Student: The target is a response regulatory domain-containing protein from Flavobacterium: MPVRHVFIVDDDPIAVMIMKRLIAKSDFHPSPMPFENGLTVLNHLKGIYTPADQYVIFLDINMPVMNGWEFLDAITDFADTGNTIVFLVTSSTDEADRVRSEQYSLVARYLSKPVSVAALEELKGSVQ

The starting nanobody, numbered sequentially along its chain, is: EVQLVESGGGLVQAGGSLRLSCVASGISISDSIMAWYRQPPGNERDWVATIGEDMILYADSVKGRFTVSRDNAKNTLYLQMNSLEPEDTATYYCWDYESNIWGQGTLVTVSS

Modelled complex:
């Protein structure tokens, strides 16, 4: 039975609290794991990544140490669209960021904060 | 219709205490993500604290002095403010994440 990992990657503890609430209310996953920047989640993912498991990553763009773009670039070397999906969740209003996100096959959605329960329910349907 | 109504503001001397109340109607505050913000005179609105289901977060400037709590039976969010300083002078607002509704605010003045 494949394991599904859900990661929340955001340096803002309020944003993490909100996303945990939304994931719980939508019944998306029972135990999402938070990370405070791209480097911490990258190191974790490199240690546990297997093609047999599934990975859903809620990823903020603007973070210290390693931002969302740098994280996406780093995982392109080993993560596969068959078992890994990224949802960008950001307060950015810059259209260039939306256009840039389209260059990444791993990115299925670009979501503007604030995110709603209804949005999470729609995403849940899209990942099975 | 969702409404949030703050009360409990007033004039207090430095070192004193106040408890602010935020009474909600049109929503249940049980397990909601709610926050306190404050707007000092002539300045932008600053974050004070956020309460969620299993976590409470505070701004560094208020840690150890301010406590957020809620009473689900009264549908009321509280901010207990102790060891008040003149820099705490502001209009205090409560906010509900899911409805994105703000209260009208209650003024706290801390005199030296």
């Amino acid at each position: 039975m494949p394991v599904r990992h859900v990661f929340i990657v955001d340096d803002d503890p309020i944003a993490v609290m909100i996303m945990k609430r939304l994931i719980a209310k939508s019944d998306f996953h029972p135990s999402p794991m938070p990370f405070e920047n791209g480097l911490t989640v990258l190191n974790h993912l490199k240690g546990i990544y297997t093609p047999a498991d599934q990975y859903v990553i809620f990823l903020d763009i603007n973070m210290p140490v390693m931002n969302g773009w740098e994280f996406l670039d780093a995982i392109t070397d080993f993560a596969d669209t068959g078992n890994t999906i990224v949802f960008l969740v950001t307060s950015s209003t810059d259209e260039a960021d939306r256009v840039r996100s389209e260059q990444y096959s791993l990115v299925a959605r670009y979501l503007s904060k604030p995110v709603s329960v209804a949005a999470l329910e729609e995403l849940k349907g899209s990942v099975q | 219709e969702v409404q949030l109504v703050e009360s409990g503001g007033g004039l207090v001397q430095a070192g004193g205490s106040l408890r602010l109340s935020c009474v909600a109607s049109g929503i249940s505050i049980s397990d909601s993500i709610m926050a306190w913000y404050r707007q000092p005179p002539g300045n932008e609105r600053d974050w004070v604290a956020t309460i969620g289901e299993d976590m409470i977060l505070y701004a560094d400037s208020v840690k150890g002095r301010f406590t957020v709590s809620r009473d689900n039976a009264k549908n009321t969010l509280y901010l207990q403010m102790n060891s008040l300083e003149p820099e705490d002078t502001a209009t205090y607002y409560c906010w509900d994440y899911e409805s994105n509704i703000w209260g009208q605010g209650t003024l706290v003045t801390v005199s030296s």

Tutor: Nothing here is measured in a lab; the structures are predicted, and each effect is judged from the computed interface.

Student: What does the binder's Thr50 to Tyr do in CDR2?

Tutor: The starting design, our first template, has no reliable placement on the target, so Thr50 has no known partners. The mutant underperforms in silico. It is also unplaced, leaving no contacts to explain why.

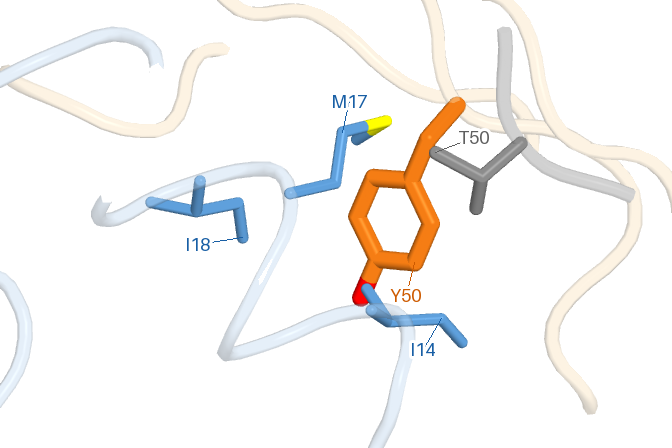
Thr50 to Tyr near Ile14, Met17 and Ile18, with the old side chain gray, the new one orange and target residues blue. These views use one predicted model apiece and draw its polar contacts as dashes; only those that persist from model to model count as bonds in the text.

Student: And Glu98 to Ile, in CDR3?

Tutor: Glu98 has no assignable contacts either. Trading its charge for a hydrophobic branch is a predicted loss, and the binding mode stays unresolved.

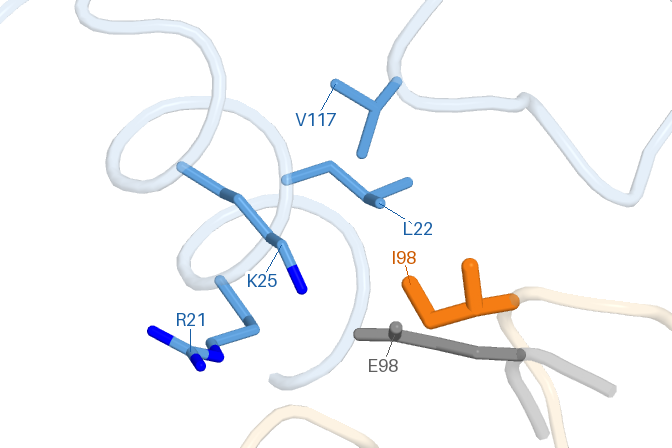
Glu98 to Ile, with the target's Arg21, Leu22, Lys25 and Val117.

Student: What about Asp31 to Thr and Ser32 to Thr in CDR1, with Ile51 to Leu and Met55 to Val in CDR2?

Tutor: Their partners are unknown. The modelled interface deteriorates, still without a dependable pose, and no single mutation can be blamed.

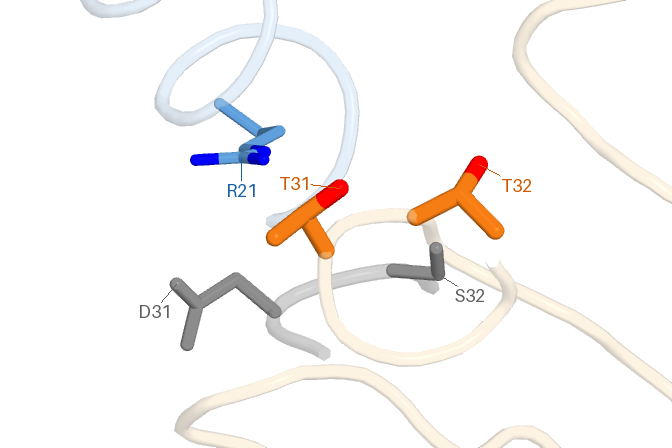
Asp31 to Thr and Ser32 to Thr, with the target's Arg21.

Student: Suppose we change only Ser32 to Arg?

Tutor: Ser32 has no established contact, and the prediction is essentially unchanged. The long, positive side chain brings no clear docking, so the template stays.

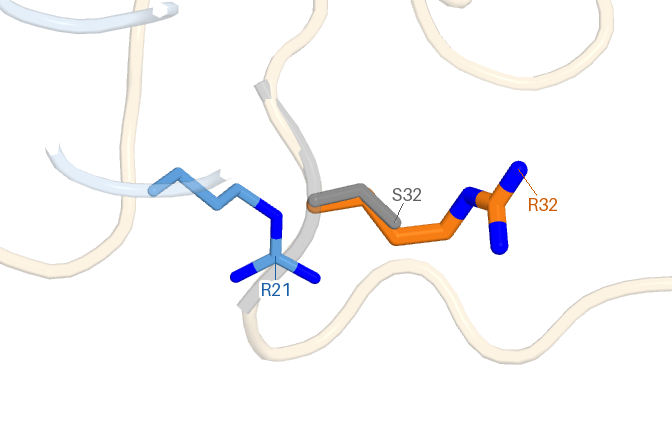
Ser32 to Arg, with the target's Arg21.

Student: How does Tyr97 to Leu fare in CDR3?

Tutor: What Tyr97 touches is uncertain. This mutant underperforms in silico. The aromatic ring may matter, but neither design is placed well enough to show how.

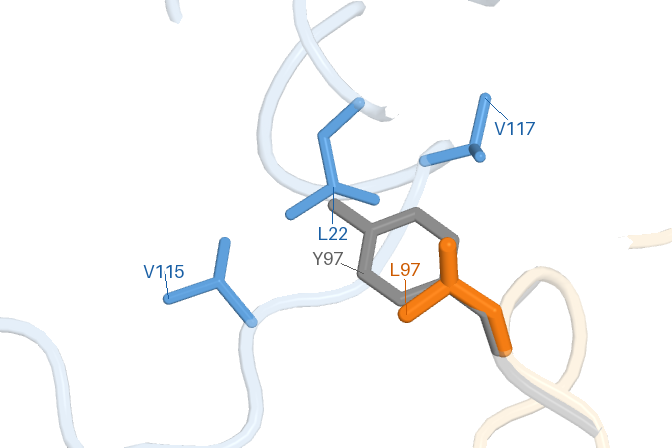
Tyr97 to Leu, with the old binder overlaid on the new pose beside the target's Leu22, Val115 and Val117.

Student: And Ser32 to Tyr?

Tutor: Replacing that small, unplaced serine with a ring gives a predicted loss. There are no trustworthy contacts to account for it.

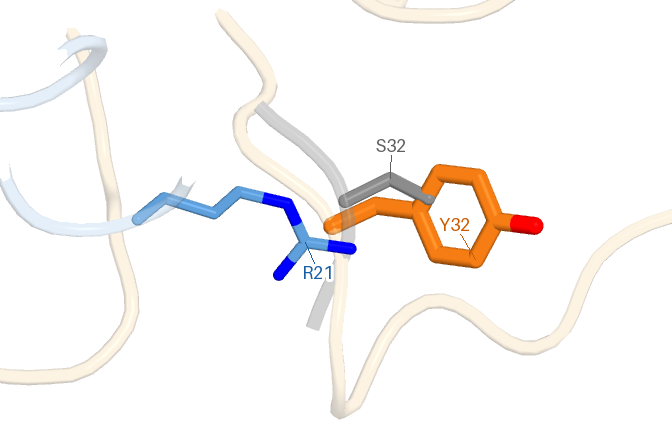
Ser32 to Tyr, with the target's Arg21.

Student: What happens with Tyr97 to Phe and Asn100 to Gln, both in CDR3?

Tutor: Neither old residue has defined partners. The modelled interface improves, making this the template. A credible pose appears: Phe97 rests against the target's helical Ile18 and Leu22, while Gln100 grazes its loop residue Pro114. A nonpolar ring plausibly suits that greasy patch, though the two mutations cannot be separated.

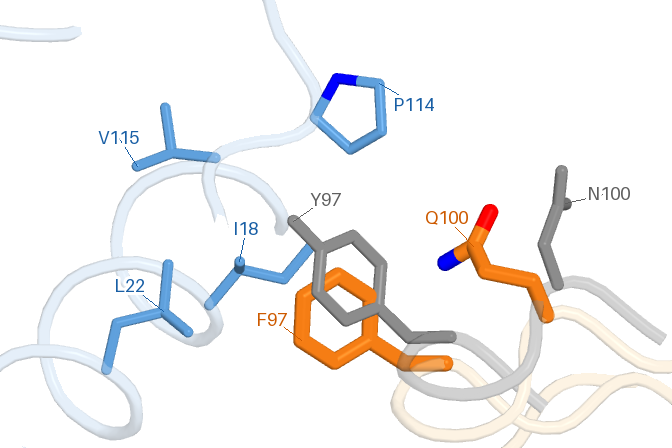
Tyr97 to Phe and Asn100 to Gln, with the target's Ile18, Leu22, Pro114 and Val115.

Student: What about Met55 to Glu?

Tutor: Met55 lies against the target's Met17. The mutant outperforms in silico and becomes the template. Glu55 keeps that contact, so the contacts alone don't explain the gain. Perhaps its carbon stem preserves the packing while its charge suits a helix bearing Lys20 and Arg21.

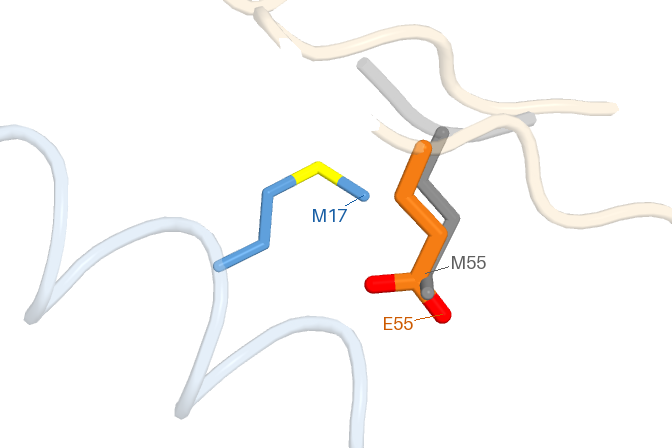
Met55 to Glu, with the target's Met17.

Student: Now Ser30 to Asp, Asp31 to Trp and Ile33 to Leu in CDR1, plus Phe97 to Trp?

Tutor: Ser30 brushes the target's Arg21, and Asp31 makes a backbone hydrogen bond with it. Ile33 nestles against Met17, Ile18 and Arg21, and Phe97 against Ile18. The predicted loss is large, and the pose dissolves. Bulky tryptophans or a reshaped residue 33 might spoil the fit.

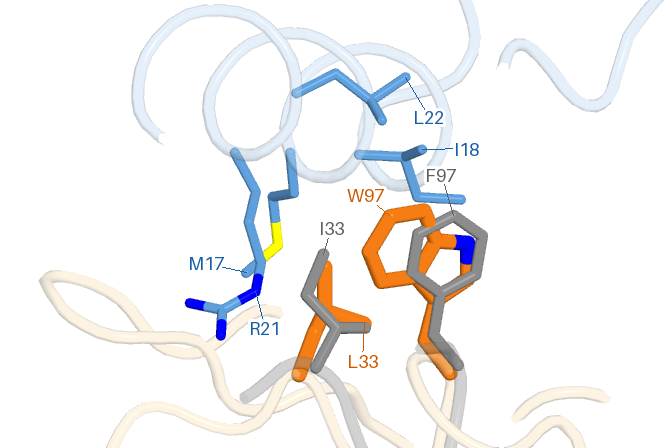
Ile33 to Leu and Phe97 to Trp, with the target's Met17, Ile18, Arg21 and Leu22.

Student: And Ser32 to Phe, Ile33 to Val, Glu55 to His and Glu98 to Asp?

Tutor: Ser32 skims the target's Arg21, Ile33 covers Met17, Ile18 and Arg21, and Glu55 meets Met17. Glu98 forms salt bridges with Arg21 and Lys25, also leaning on the latter. The modelled interface deteriorates sharply, and no reliable placement survives. The shorter aspartate may not reach those charges, but it is only one suspect.

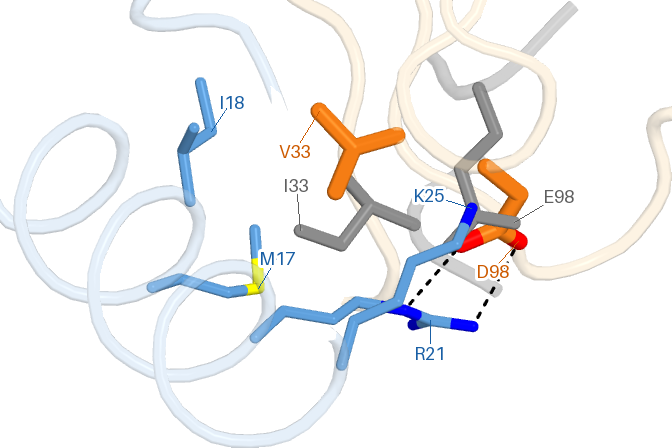
Ile33 to Val and Glu98 to Asp, with the target's Met17, Ile18, Arg21 and Lys25.

Student: What of Thr50 to Tyr, Glu53 to Pro and Ile56 to Thr in CDR2, with Phe97 to Tyr?

Tutor: Thr50 touches the target's Met17 and Phe97 its Ile18, while Glu53 and Ile56 have no lasting partners. This brings a large predicted gain and a new template. Tyr50 spans Ile14 and Met17, Pro53 presses on Arg21, and Thr56 just reaches Met17. Tyr97 contacts Ile18 and Pro114 and hydrogen-bonds to the backbone of Val115. Broader packing and that polar anchor probably outweigh the salt bridge Glu98 loses with Arg21. Tyr50 alone hurt the starting design, so its value seems to depend on context.

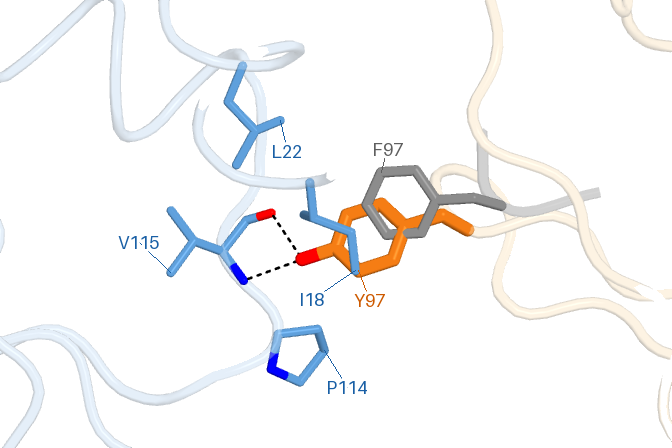
Phe97 to Tyr, with the target's Ile18, Leu22, Pro114 and Val115.

Student: What does Thr56 to Pro do?

Tutor: Thr56 has only a glancing contact with the target's Met17. The mutant underperforms badly in silico and no longer docks convincingly. Proline restricts the backbone and lacks an amide hydrogen, so it may distort CDR2.

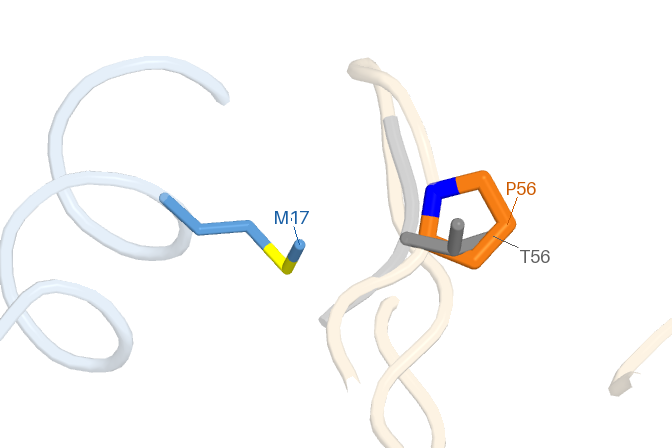
Thr56 to Pro, overlaid on the template's pose beside the target's Met17.

Student: And Pro53 to Val with Glu55 to Leu?

Tutor: Pro53 sits against the target's Arg21, and Glu55 against Met17. A large predicted loss follows, with no settled pose. Losing either proline's rigidity or glutamate's charge could be responsible.

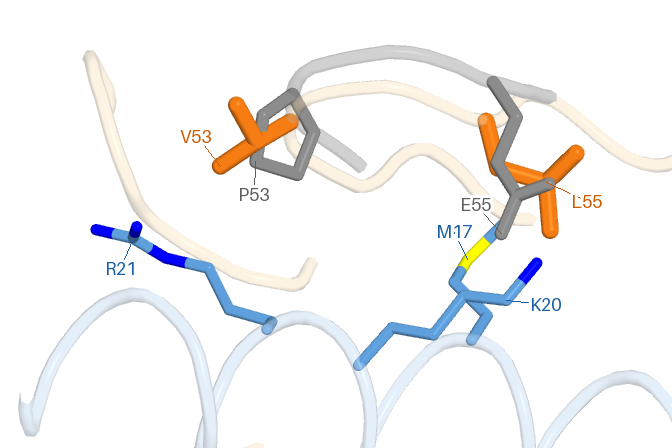
Pro53 to Val and Glu55 to Leu, overlaid on the template's pose beside the target's Met17, Lys20 and Arg21.

Student: How about Glu98 to Thr alone?

Tutor: Glu98 forms a salt bridge with the target's Lys25. The modelled interface deteriorates. Thr98 merely grazes Pro114, and the binder shifts: Asp31 and Ile33 let go of Arg21, and Ile33 also leaves Met17. In the framework, Tyr37 gains a hydrogen bond to the target's Asp12 and contact with Ile14, while Trp47 meets Pro13. The salt bridge likely helps hold the orientation.

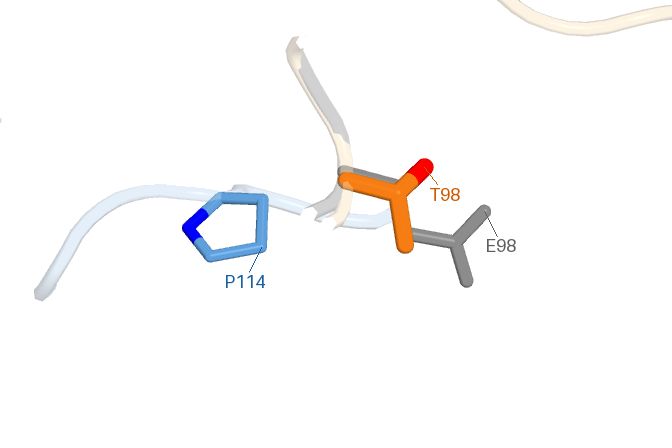
Glu98 to Thr, with the old binder overlaid on the new pose beside the target's Pro114.

Student: What about Asp31 to Trp with Tyr97 to Asn?

Tutor: Asp31 has its backbone hydrogen bond with the target's Arg21, and Tyr97 engages Ile18, Pro114 and Val115. In silico the pair underperforms by a wide margin, leaving the placement uncertain. Asparagine is probably too small and polar to replace the ring, though Trp31 may contribute.

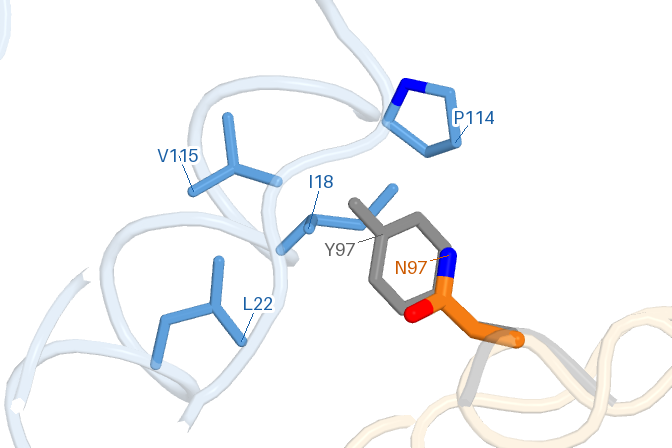
Tyr97 to Asn, overlaid on the template's pose beside the target's Ile18, Leu22, Pro114 and Val115.

Student: And Asp31 to Thr with Glu55 to Arg?

Tutor: These residues meet the target's Arg21 and Met17, respectively. The predicted loss is steep, and no clear binding mode remains. Removing both acids and adding a positive charge near the target's Lys20 and Arg21 could be electrostatically unfavorable.

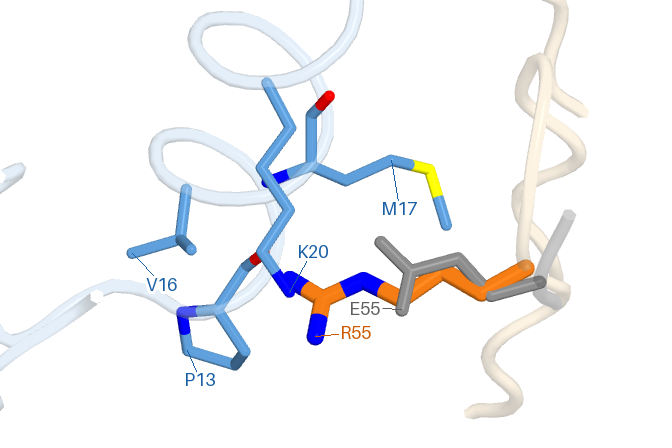
Glu55 to Arg, overlaid on the template's pose beside the target's Pro13, Val16, Met17 and Lys20.

Student: What happens with Ile33 to Val, Tyr50 to Thr, Pro53 to Glu and Tyr97 to Phe?

Tutor: On the target, Ile33 touches Met17, Ile18 and Arg21; Tyr50, Ile14 and Met17; Pro53, Arg21; and Tyr97, Ile18, Pro114 and Val115. The modelled interface deteriorates greatly. Val33 keeps the same partners, but Thr50 retains only Ile14, and Glu53 finds nothing stable. Phe97 contacts Ile18 and Leu22 and cannot make the hydrogen bond to Val115. Glu98 regains its salt bridge with Arg21, apparently too little compensation.

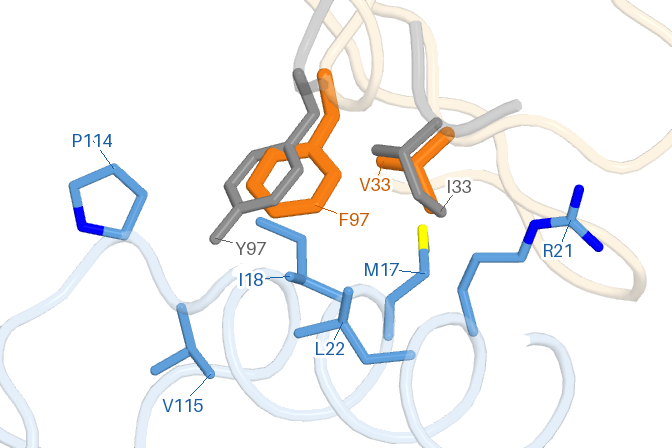
Ile33 to Val and Tyr97 to Phe, with the target's Met17, Ile18, Arg21, Leu22, Pro114 and Val115.

Student: Which design comes out best?

Tutor: The template carrying Thr50 to Tyr, Glu53 to Pro, Met55 to Glu, Ile56 to Thr and Asn100 to Gln, with Tyr97 restored. It far outperforms the start in silico and has a confidently predicted interface: EVQLVESGGGLVQAGGSLRLSCVASGISISDSIMAWYRQPPGNERDWVAYIGPDETLYADSVKGRFTVSRDNAKNTLYLQMNSLEPEDTATYYCWDYESQIWGQGTLVTVSS

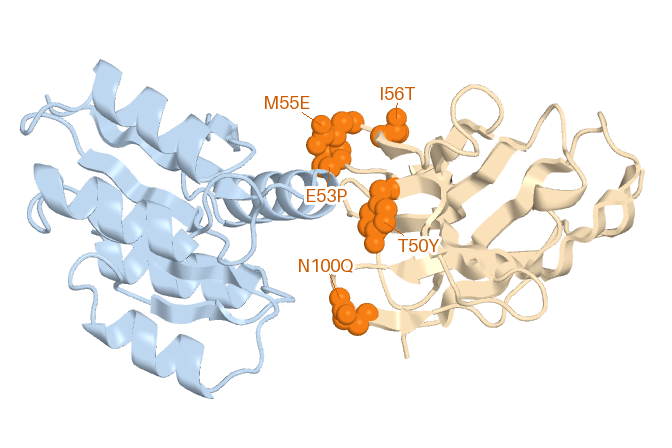
The whole final complex, with the target pale blue, the binder pale orange and side chains that differ from the start as orange spheres.

Student: So what does this target want from a binder?

Tutor: The predictions favor nonpolar cover for its helical Pro13, Ile14, Met17 and Ile18, supplied by the binder's Ile33, Trp47, Tyr50 and Leu57. They favor Pro53 and the Asp31 backbone hydrogen bond at the target's Arg21, and Tyr97 linking Ile18 to the Pro114 and Val115 loop, with Gln100 alongside. Several of these preferences rest only on combined mutations or modelled contacts.

Single mutations support Glu55 beside the target's Met17 and Glu98 paired with its Lys25. The predictions argue against proline at binder position 56, an uncharged residue at 98 and losing the ring at 97. More tentatively, they disfavor tryptophan at 31 and a positive charge at 55.